# Side-chain swaps in a minibinder against antibiotic biosynthesis monooxygenase

The target was antibiotic biosynthesis monooxygenase from Pseudomonadota.

Target sequence: MSDQIEVVAVLQAKPGHEAALEAAAKACIAPTRAENGCISYVLHVDTNKAGKLVFIESWTDKPALDAHMQTAHFKTLAGQLEELVDGGASAVTIDVLKKIA

Starting binder sequence: NRPLKILEELFKDVEELDEASEEKLEKIEEKLYALLDKMAKASKAFKGTIKIEFKTAVAAYDDVEELKAELKRILEVVKEEIEKNQ

The predicted pose of the binder on its target:
Amino acid sequence: MSDQIEVVAVLQAKPGHEAALEAAAKACIAPTRAENGCISYVLHVDTNKAGKLVFIESWTDKPALDAHMQTAHFKTLAGQLEELVDGGASAVTIDVLKKIA
Amino acid sequence: NRPLKILEELFKDVEELDEASEEKLEKIEEKLYALLDKMAKASKAFKGTIKIEFKTAVAAYDDVEELKAELKRILEVVKEEIEKNQ
């Protein structure tokens, strides 16, 4: 059966760091899309809350997501989150989901 | 060694998980963050990576044995960082 998973990650920029967070997140897109097992990797902005970014992702399975977290481009972004995200990296929310309908 | 003692407590806390309880995981998270704060020589990039890996593991694994295995792997990475910087 399908082992495909969906990921929603929400990042709220610290006030004054909105452009920097957006740039850091954008830099992760092309190398992530080139990974084996990345089905889609799309960055969104919230239309009503300044500096709120949302990654909506699809991966072939959990091992593909695990491999993504070991890449240099993931670690570069993750390492910037302490400074750029309101509340630091711990304030990022991550949901790992399976399609049921 | 103060960081290694906290890490030993974290390994024990993870080993003793019998369910993916939100309350127990929150306490482990708090202790992990306290450990990371004491690791003065570890980069912000390392600390951020560990935090995101922990959050992703909790989100991805609802089976307690799979979750324990992933959390132990994360703690081994932290252990290696502590030992590298001694």

All structures and binding outcomes here were computed rather than measured.

## Step 1: K44F, K51E, I52T and K55E

Applied to the starting design, the first incumbent, these swaps were predicted to disfavor binding strongly and were dropped. Binder Lys44 and Lys51 had formed salt bridges with target Glu83 and Glu82, Ile52 had rested on a hydrophobic patch, and Lys55 had hydrogen-bonded to the target's backbone. The variant could not be placed reliably, perhaps because it gave up complementary charge and nonpolar surface together.

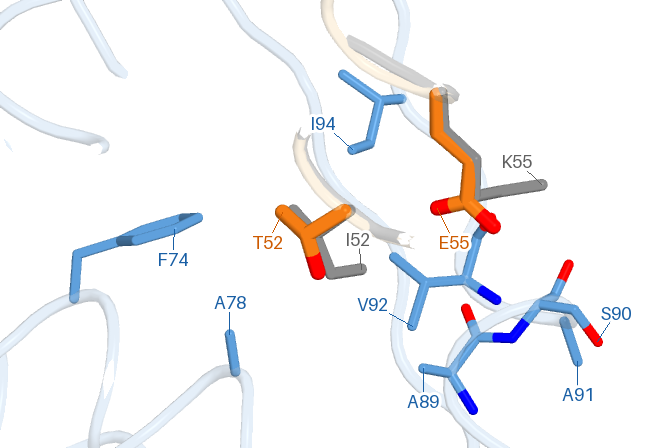
I52T and K55E, overlaid on the earlier pose near target Phe74, Ser90 and Val92, with old side chains gray, new ones orange and target residues blue. These views use one predicted model apiece and draw its polar contacts as dashes; a bond that most other predictions lack is treated as absent in the text.

## Step 2: T56V

Next came T56V, which gave a far tighter predicted binder and became the incumbent. In binder helix 3, Thr56 had touched target Leu65 and Met69; valine kept both and also reached Ile94. Replacing a hydroxyl with a methyl group probably suited these nonpolar neighbors while preserving the side chain's shape.

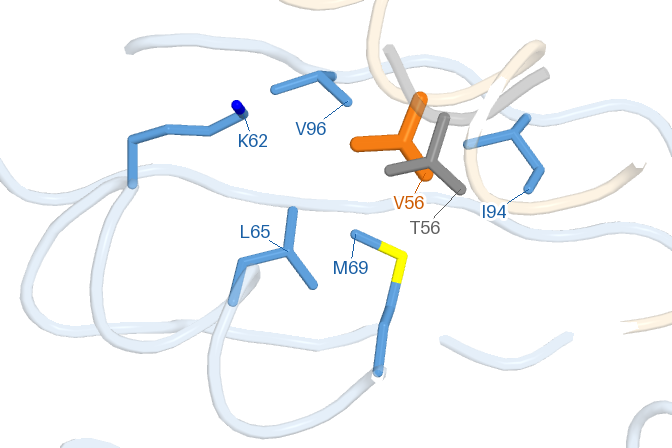
T56V among target Leu65, Met69 and Ile94.

## Step 3: L4M

The L4M variant's affinity was estimated to be far below the incumbent's, and it was discarded. Neither side chain, in binder helix 1, made lasting contact with the target. Some interface contacts shifted elsewhere, but they did not clearly explain the loss.

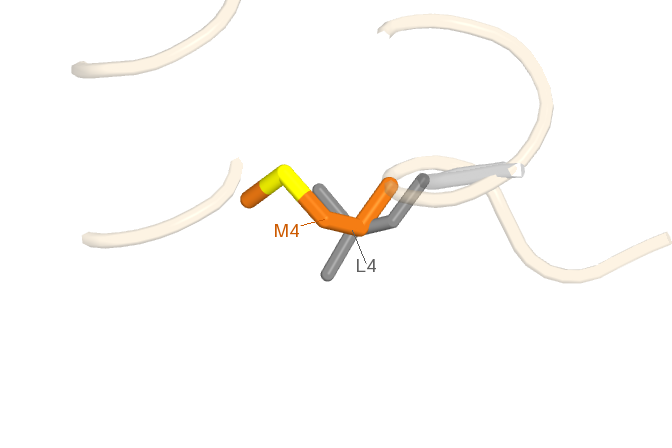
L4M, with no target residue close enough to draw.

## Step 4: S21D, E22Y, E26D and E53Q

With these swaps in place, the binder was expected to bind about as well as the incumbent, which stayed. Binder positions 21, 22 and 26 lay off the interface. In helix 3, Gln53 still leaned on target Met69 but traded glutamate's hydrogen bond to Gln70 for one to the Met69 backbone, possibly an even exchange.

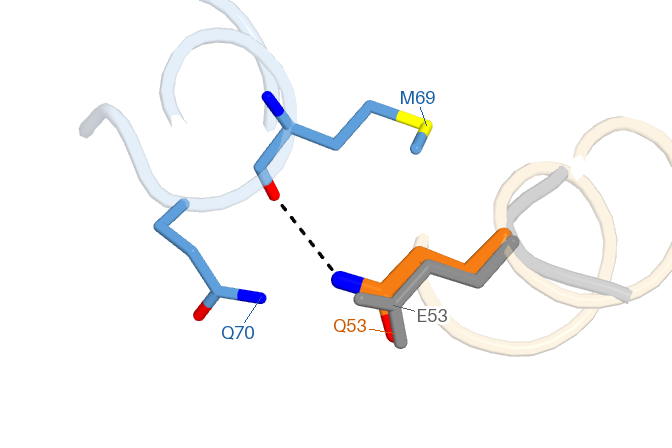
E53Q beside target Met69 and Gln70.

## Step 5: A45R, K51V, E53N and K55Q

These helix 3 swaps made predicted binding much worse and were rejected. Binder Val51 lost the salt bridge to target Glu82, and Asn53 lost the hydrogen bond to target Gln70. Binder Gln55 kept lysine's hydrogen bonds but not its packing. A new hydrogen bond from binder Arg45 to target Thr76 apparently could not compensate.

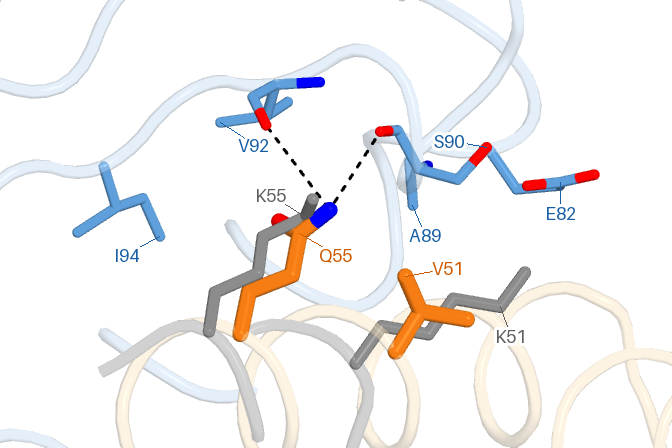
K55Q and K51V near target Glu82, Ala89, Ser90 and Val92.

## Step 6: P3Q

Binding was computed for P3Q, which neither helped nor hurt appreciably, so the incumbent stood. Neither residue engaged the target from this site early in binder helix 1, which may explain the tolerance.

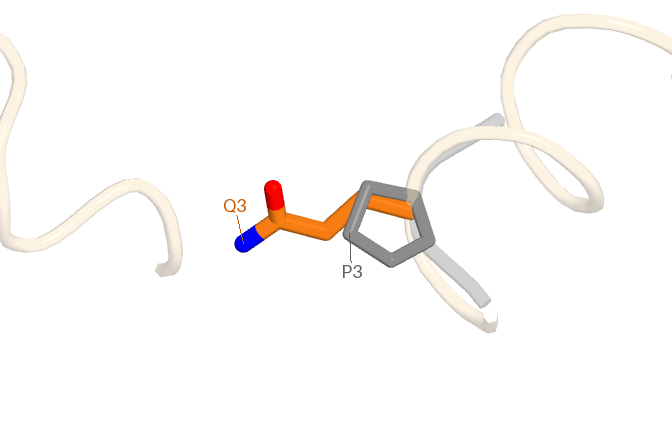
P3Q, with no target residue nearby.

## Step 7: A60G

Applied to the incumbent, A60G was roughly binding-neutral in the prediction and was not kept. At the end of binder helix 3, Ala60 had rested against target Lys62 and Val96, whereas glycine only grazed Val96. The methyl group seemed to contribute little.

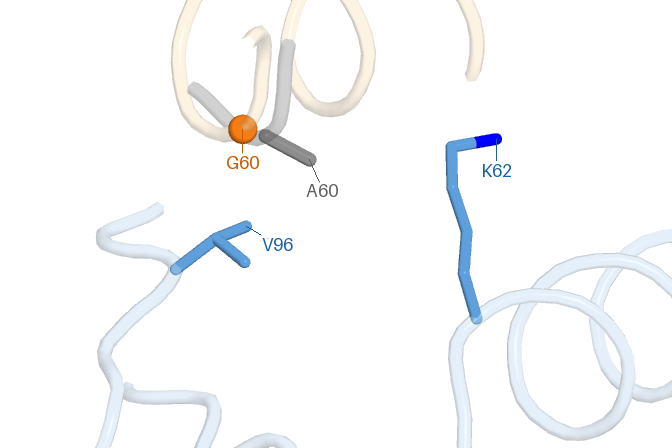
A60G beside target Lys62 and Val96.

## Step 8: K47P

The K47P swap yielded a looser predicted binder than the incumbent and was set aside. Both residues only brushed target Glu82, but nearby binder Lys44 lost its packing against target Gly79, Glu82 and Glu83. Proline lacks the amide hydrogen used in helical hydrogen bonding and may have distorted binder helix 3.

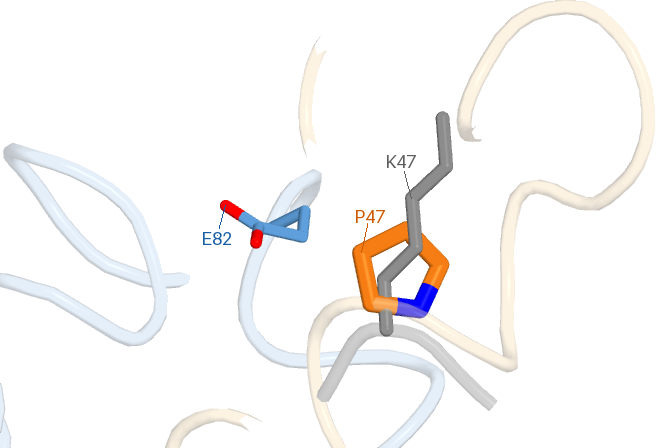
K47P near target Glu82.

## Step 9: Y33W, G48P, I52V and K55V

This variant's estimated affinity fell far below the incumbent's, and its swaps were dropped. Trp33, in binder helix 2, lost tyrosine's contact with target Ser90. Binder Val52 no longer reached target Val92, and Val55 had no side-chain donor for the backbone of target Ser90 and Val92. Binder Pro48 gained packing but may have strained helix 3. No single swap could be blamed.

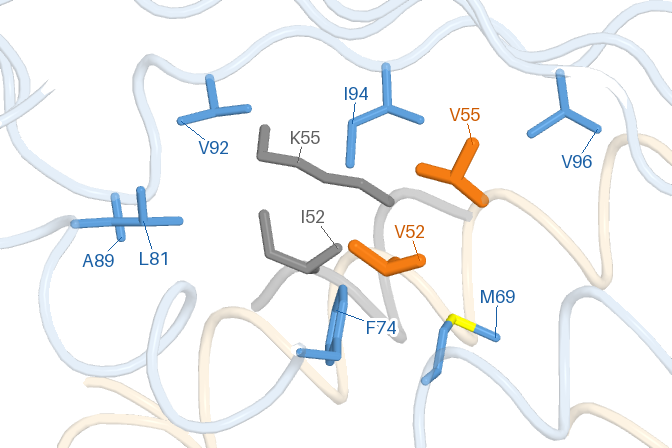
I52V and K55V near target Met69, Phe74, Val92 and Ile94.

## Step 10: I52F

With I52F in place, the binder was expected to bind far worse, so isoleucine stayed. Binder Ile52 had sat against target Phe74, Val92 and Ile94; phenylalanine retained these and added Ala78 and Leu81. However, binder Lys44 and Gly48 lost contacts with target Glu82. The ring may have displaced helix 3, a reminder that touching more need not mean fitting better.

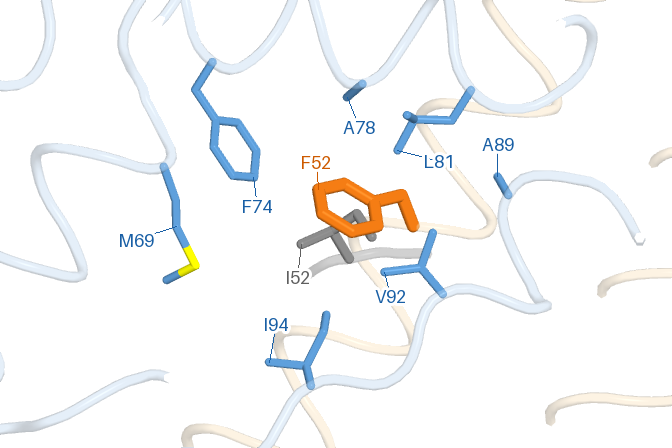
I52F among target Phe74, Ala78, Leu81, Val92 and Ile94.

## Step 11: Y33H, G48P, K51G and K55D

Together, these swaps made modelled binding far worse and were rejected. No dependable bound arrangement emerged. They removed the binder lysines that had paired with target Glu82 and the backbone of Ser90 and Val92, along with the tyrosine touching Ser90. Proline and glycine may also have destabilized binder helix 3.

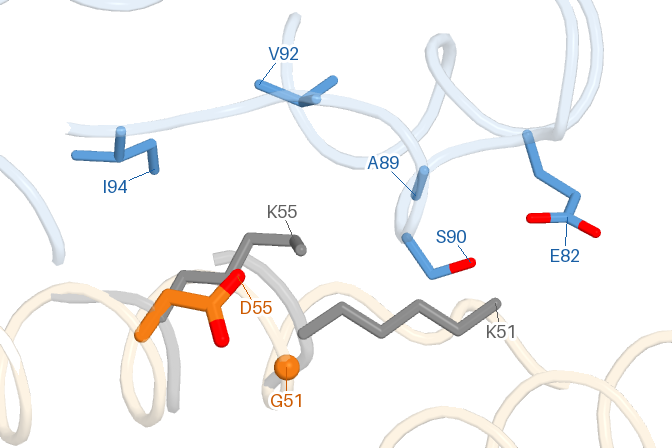
K55D and K51G with target Glu82, Ser90 and Val92.

## Step 12: T49F

Binding was modelled for T49F, which hurt it greatly and was discarded. From binder helix 3, phenylalanine met the same target residues as threonine, Phe74 and Lys75, while the backbone hydrogen bond from binder Gly48 to target Glu82 disappeared. The ring found no new partner and was perhaps too bulky.

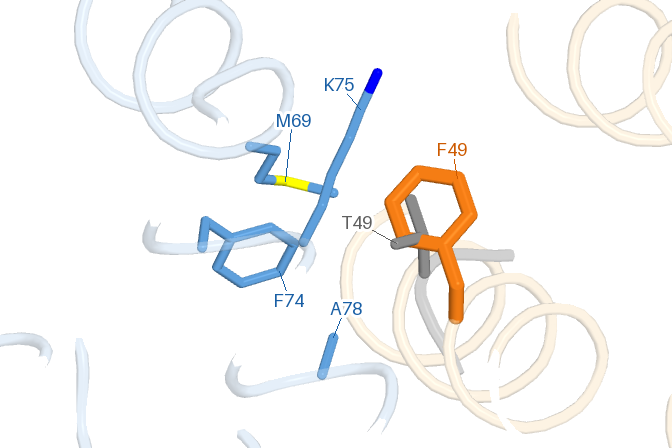
T49F against target Phe74 and Lys75.

## Step 13: K47Y

Applied to the incumbent, K47Y strongly disfavored predicted binding and was not adopted. Like lysine and proline at this helix 3 site, tyrosine only skimmed target Glu82. Direct contacts therefore did not explain why lysine outperformed both replacements.

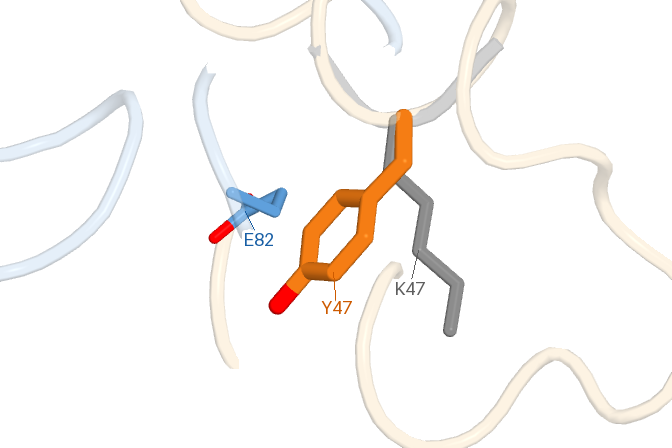
K47Y near target Glu82.

## Step 14: N1S, Y33N, E53Q and K84A

These swaps produced a tighter predicted binder, which became the incumbent. Binder positions 1 and 84 lay off the interface, and Asn33 scarcely reached tyrosine's former partner, target Ser90. Binder Gln53 again hydrogen-bonded to the backbone of target Met69, while Ile52 gained contact with target Leu81 and Ala89. Those same gains had accompanied the neutral outcome in step 4, so E53Q alone could not take the credit.

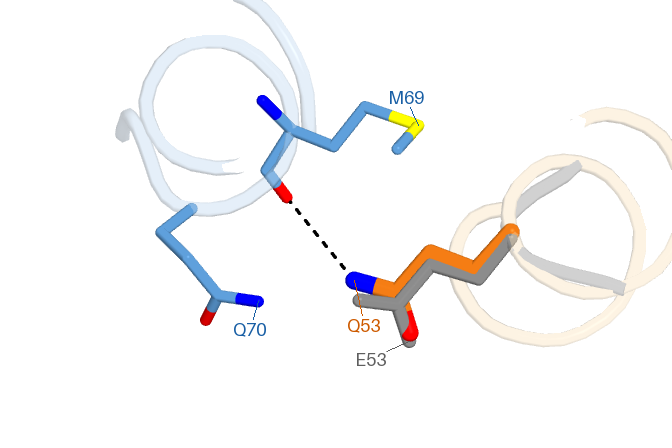
E53Q with target Met69 and Gln70.

## Step 15: E29D, G48T, I52L and A60P

This variant's affinity was estimated to be much lower than that of the new incumbent, which stayed. Binder Thr48 hydrogen-bonded to the backbone of target Ala78 and settled against Leu81 and Ala89, the very residues that binder Leu52 no longer reached. Binder Pro60 lost alanine's contact with target Lys62, and Asp29 stayed clear of the target. Extra bulk at position 48 and altered branching at 52 may have spoiled the fit, though neither was tested alone.

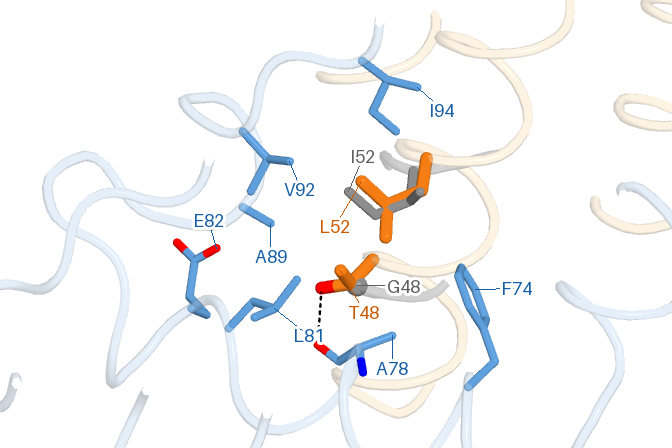
I52L and G48T near target Phe74, Ala78, Leu81 and Ala89.

## Step 16: E29D, Q53D, V56L and A60E

With these swaps, binding was expected to be far worse than the incumbent's, and they were dropped. Binder Asp53 lost glutamine's hold on target Met69, and the longer Leu56 exchanged target Leu65 for Phe74. Binder Glu60 gained a backbone hydrogen bond to target Lys62 but brought negative charge near target Asp66. Binder Asp29 again found no partner. Lost contacts and repulsion plausibly both contributed.

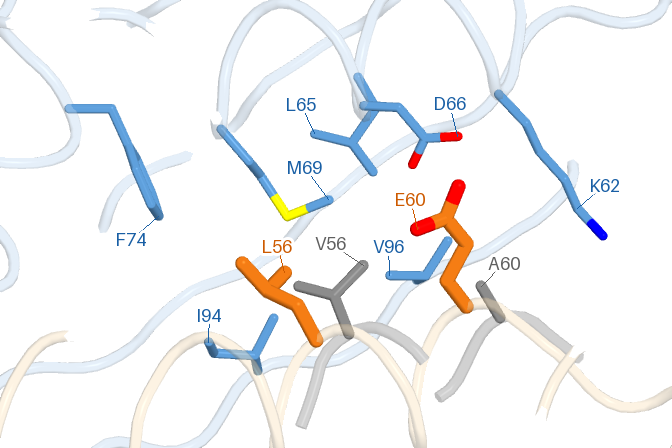
V56L and A60E near target Lys62, Leu65, Asp66, Met69 and Phe74.

## The final design

The best design carried T56V together with N1S, Y33N, E53Q and K84A. It was predicted to bind far better than the start, and its interface was modelled with confidence.

Final binder sequence: SRPLKILEELFKDVEELDEASEEKLEKIEEKLNALLDKMAKASKAFKGTIKIQFKVAVAAYDDVEELKAELKRILEVVKEEIEANQ

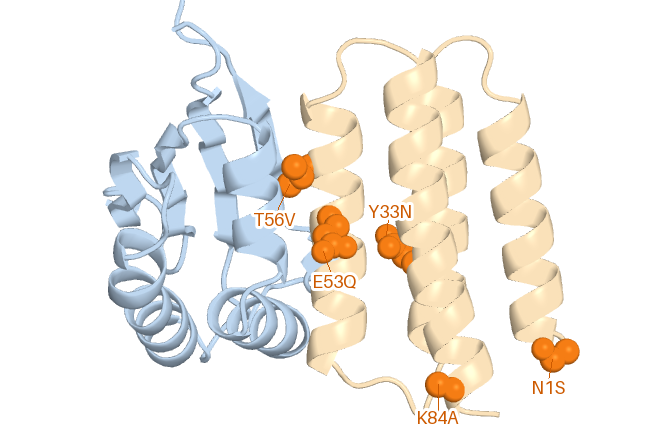
The whole final complex, with the target pale blue, the binder pale orange and side chains that differ from the start as orange spheres.

## What this target wanted from a binder

The predictions favored an interface carried by binder helix 3, with compact, branched, nonpolar side chains at its center. Binder Ile52 fitted target Phe74, Leu81, Ala89, Val92 and Ile94. Binder Val56, the only improvement isolated by a single swap, met target Leu65, Met69 and Ile94.

Around that center, the favored designs kept binder Lys44 and Lys51 opposite target Glu83 and Glu82, and binder Lys55 donating hydrogen bonds to the backbone of target Ser90 and Val92. They had a long polar residue, glutamine or glutamate, at binder position 53, and small residues at 48, 49, 59 and 60.

The predictions argued against phenylalanine at binder positions 49 and 52, proline or tyrosine at 47, and methionine at 4, even though that site lay off the interface. Less certainly, because these swaps came in groups, they also disfavored removing the interface lysines, putting proline elsewhere in helix 3, and placing an acidic side chain beside target Asp66.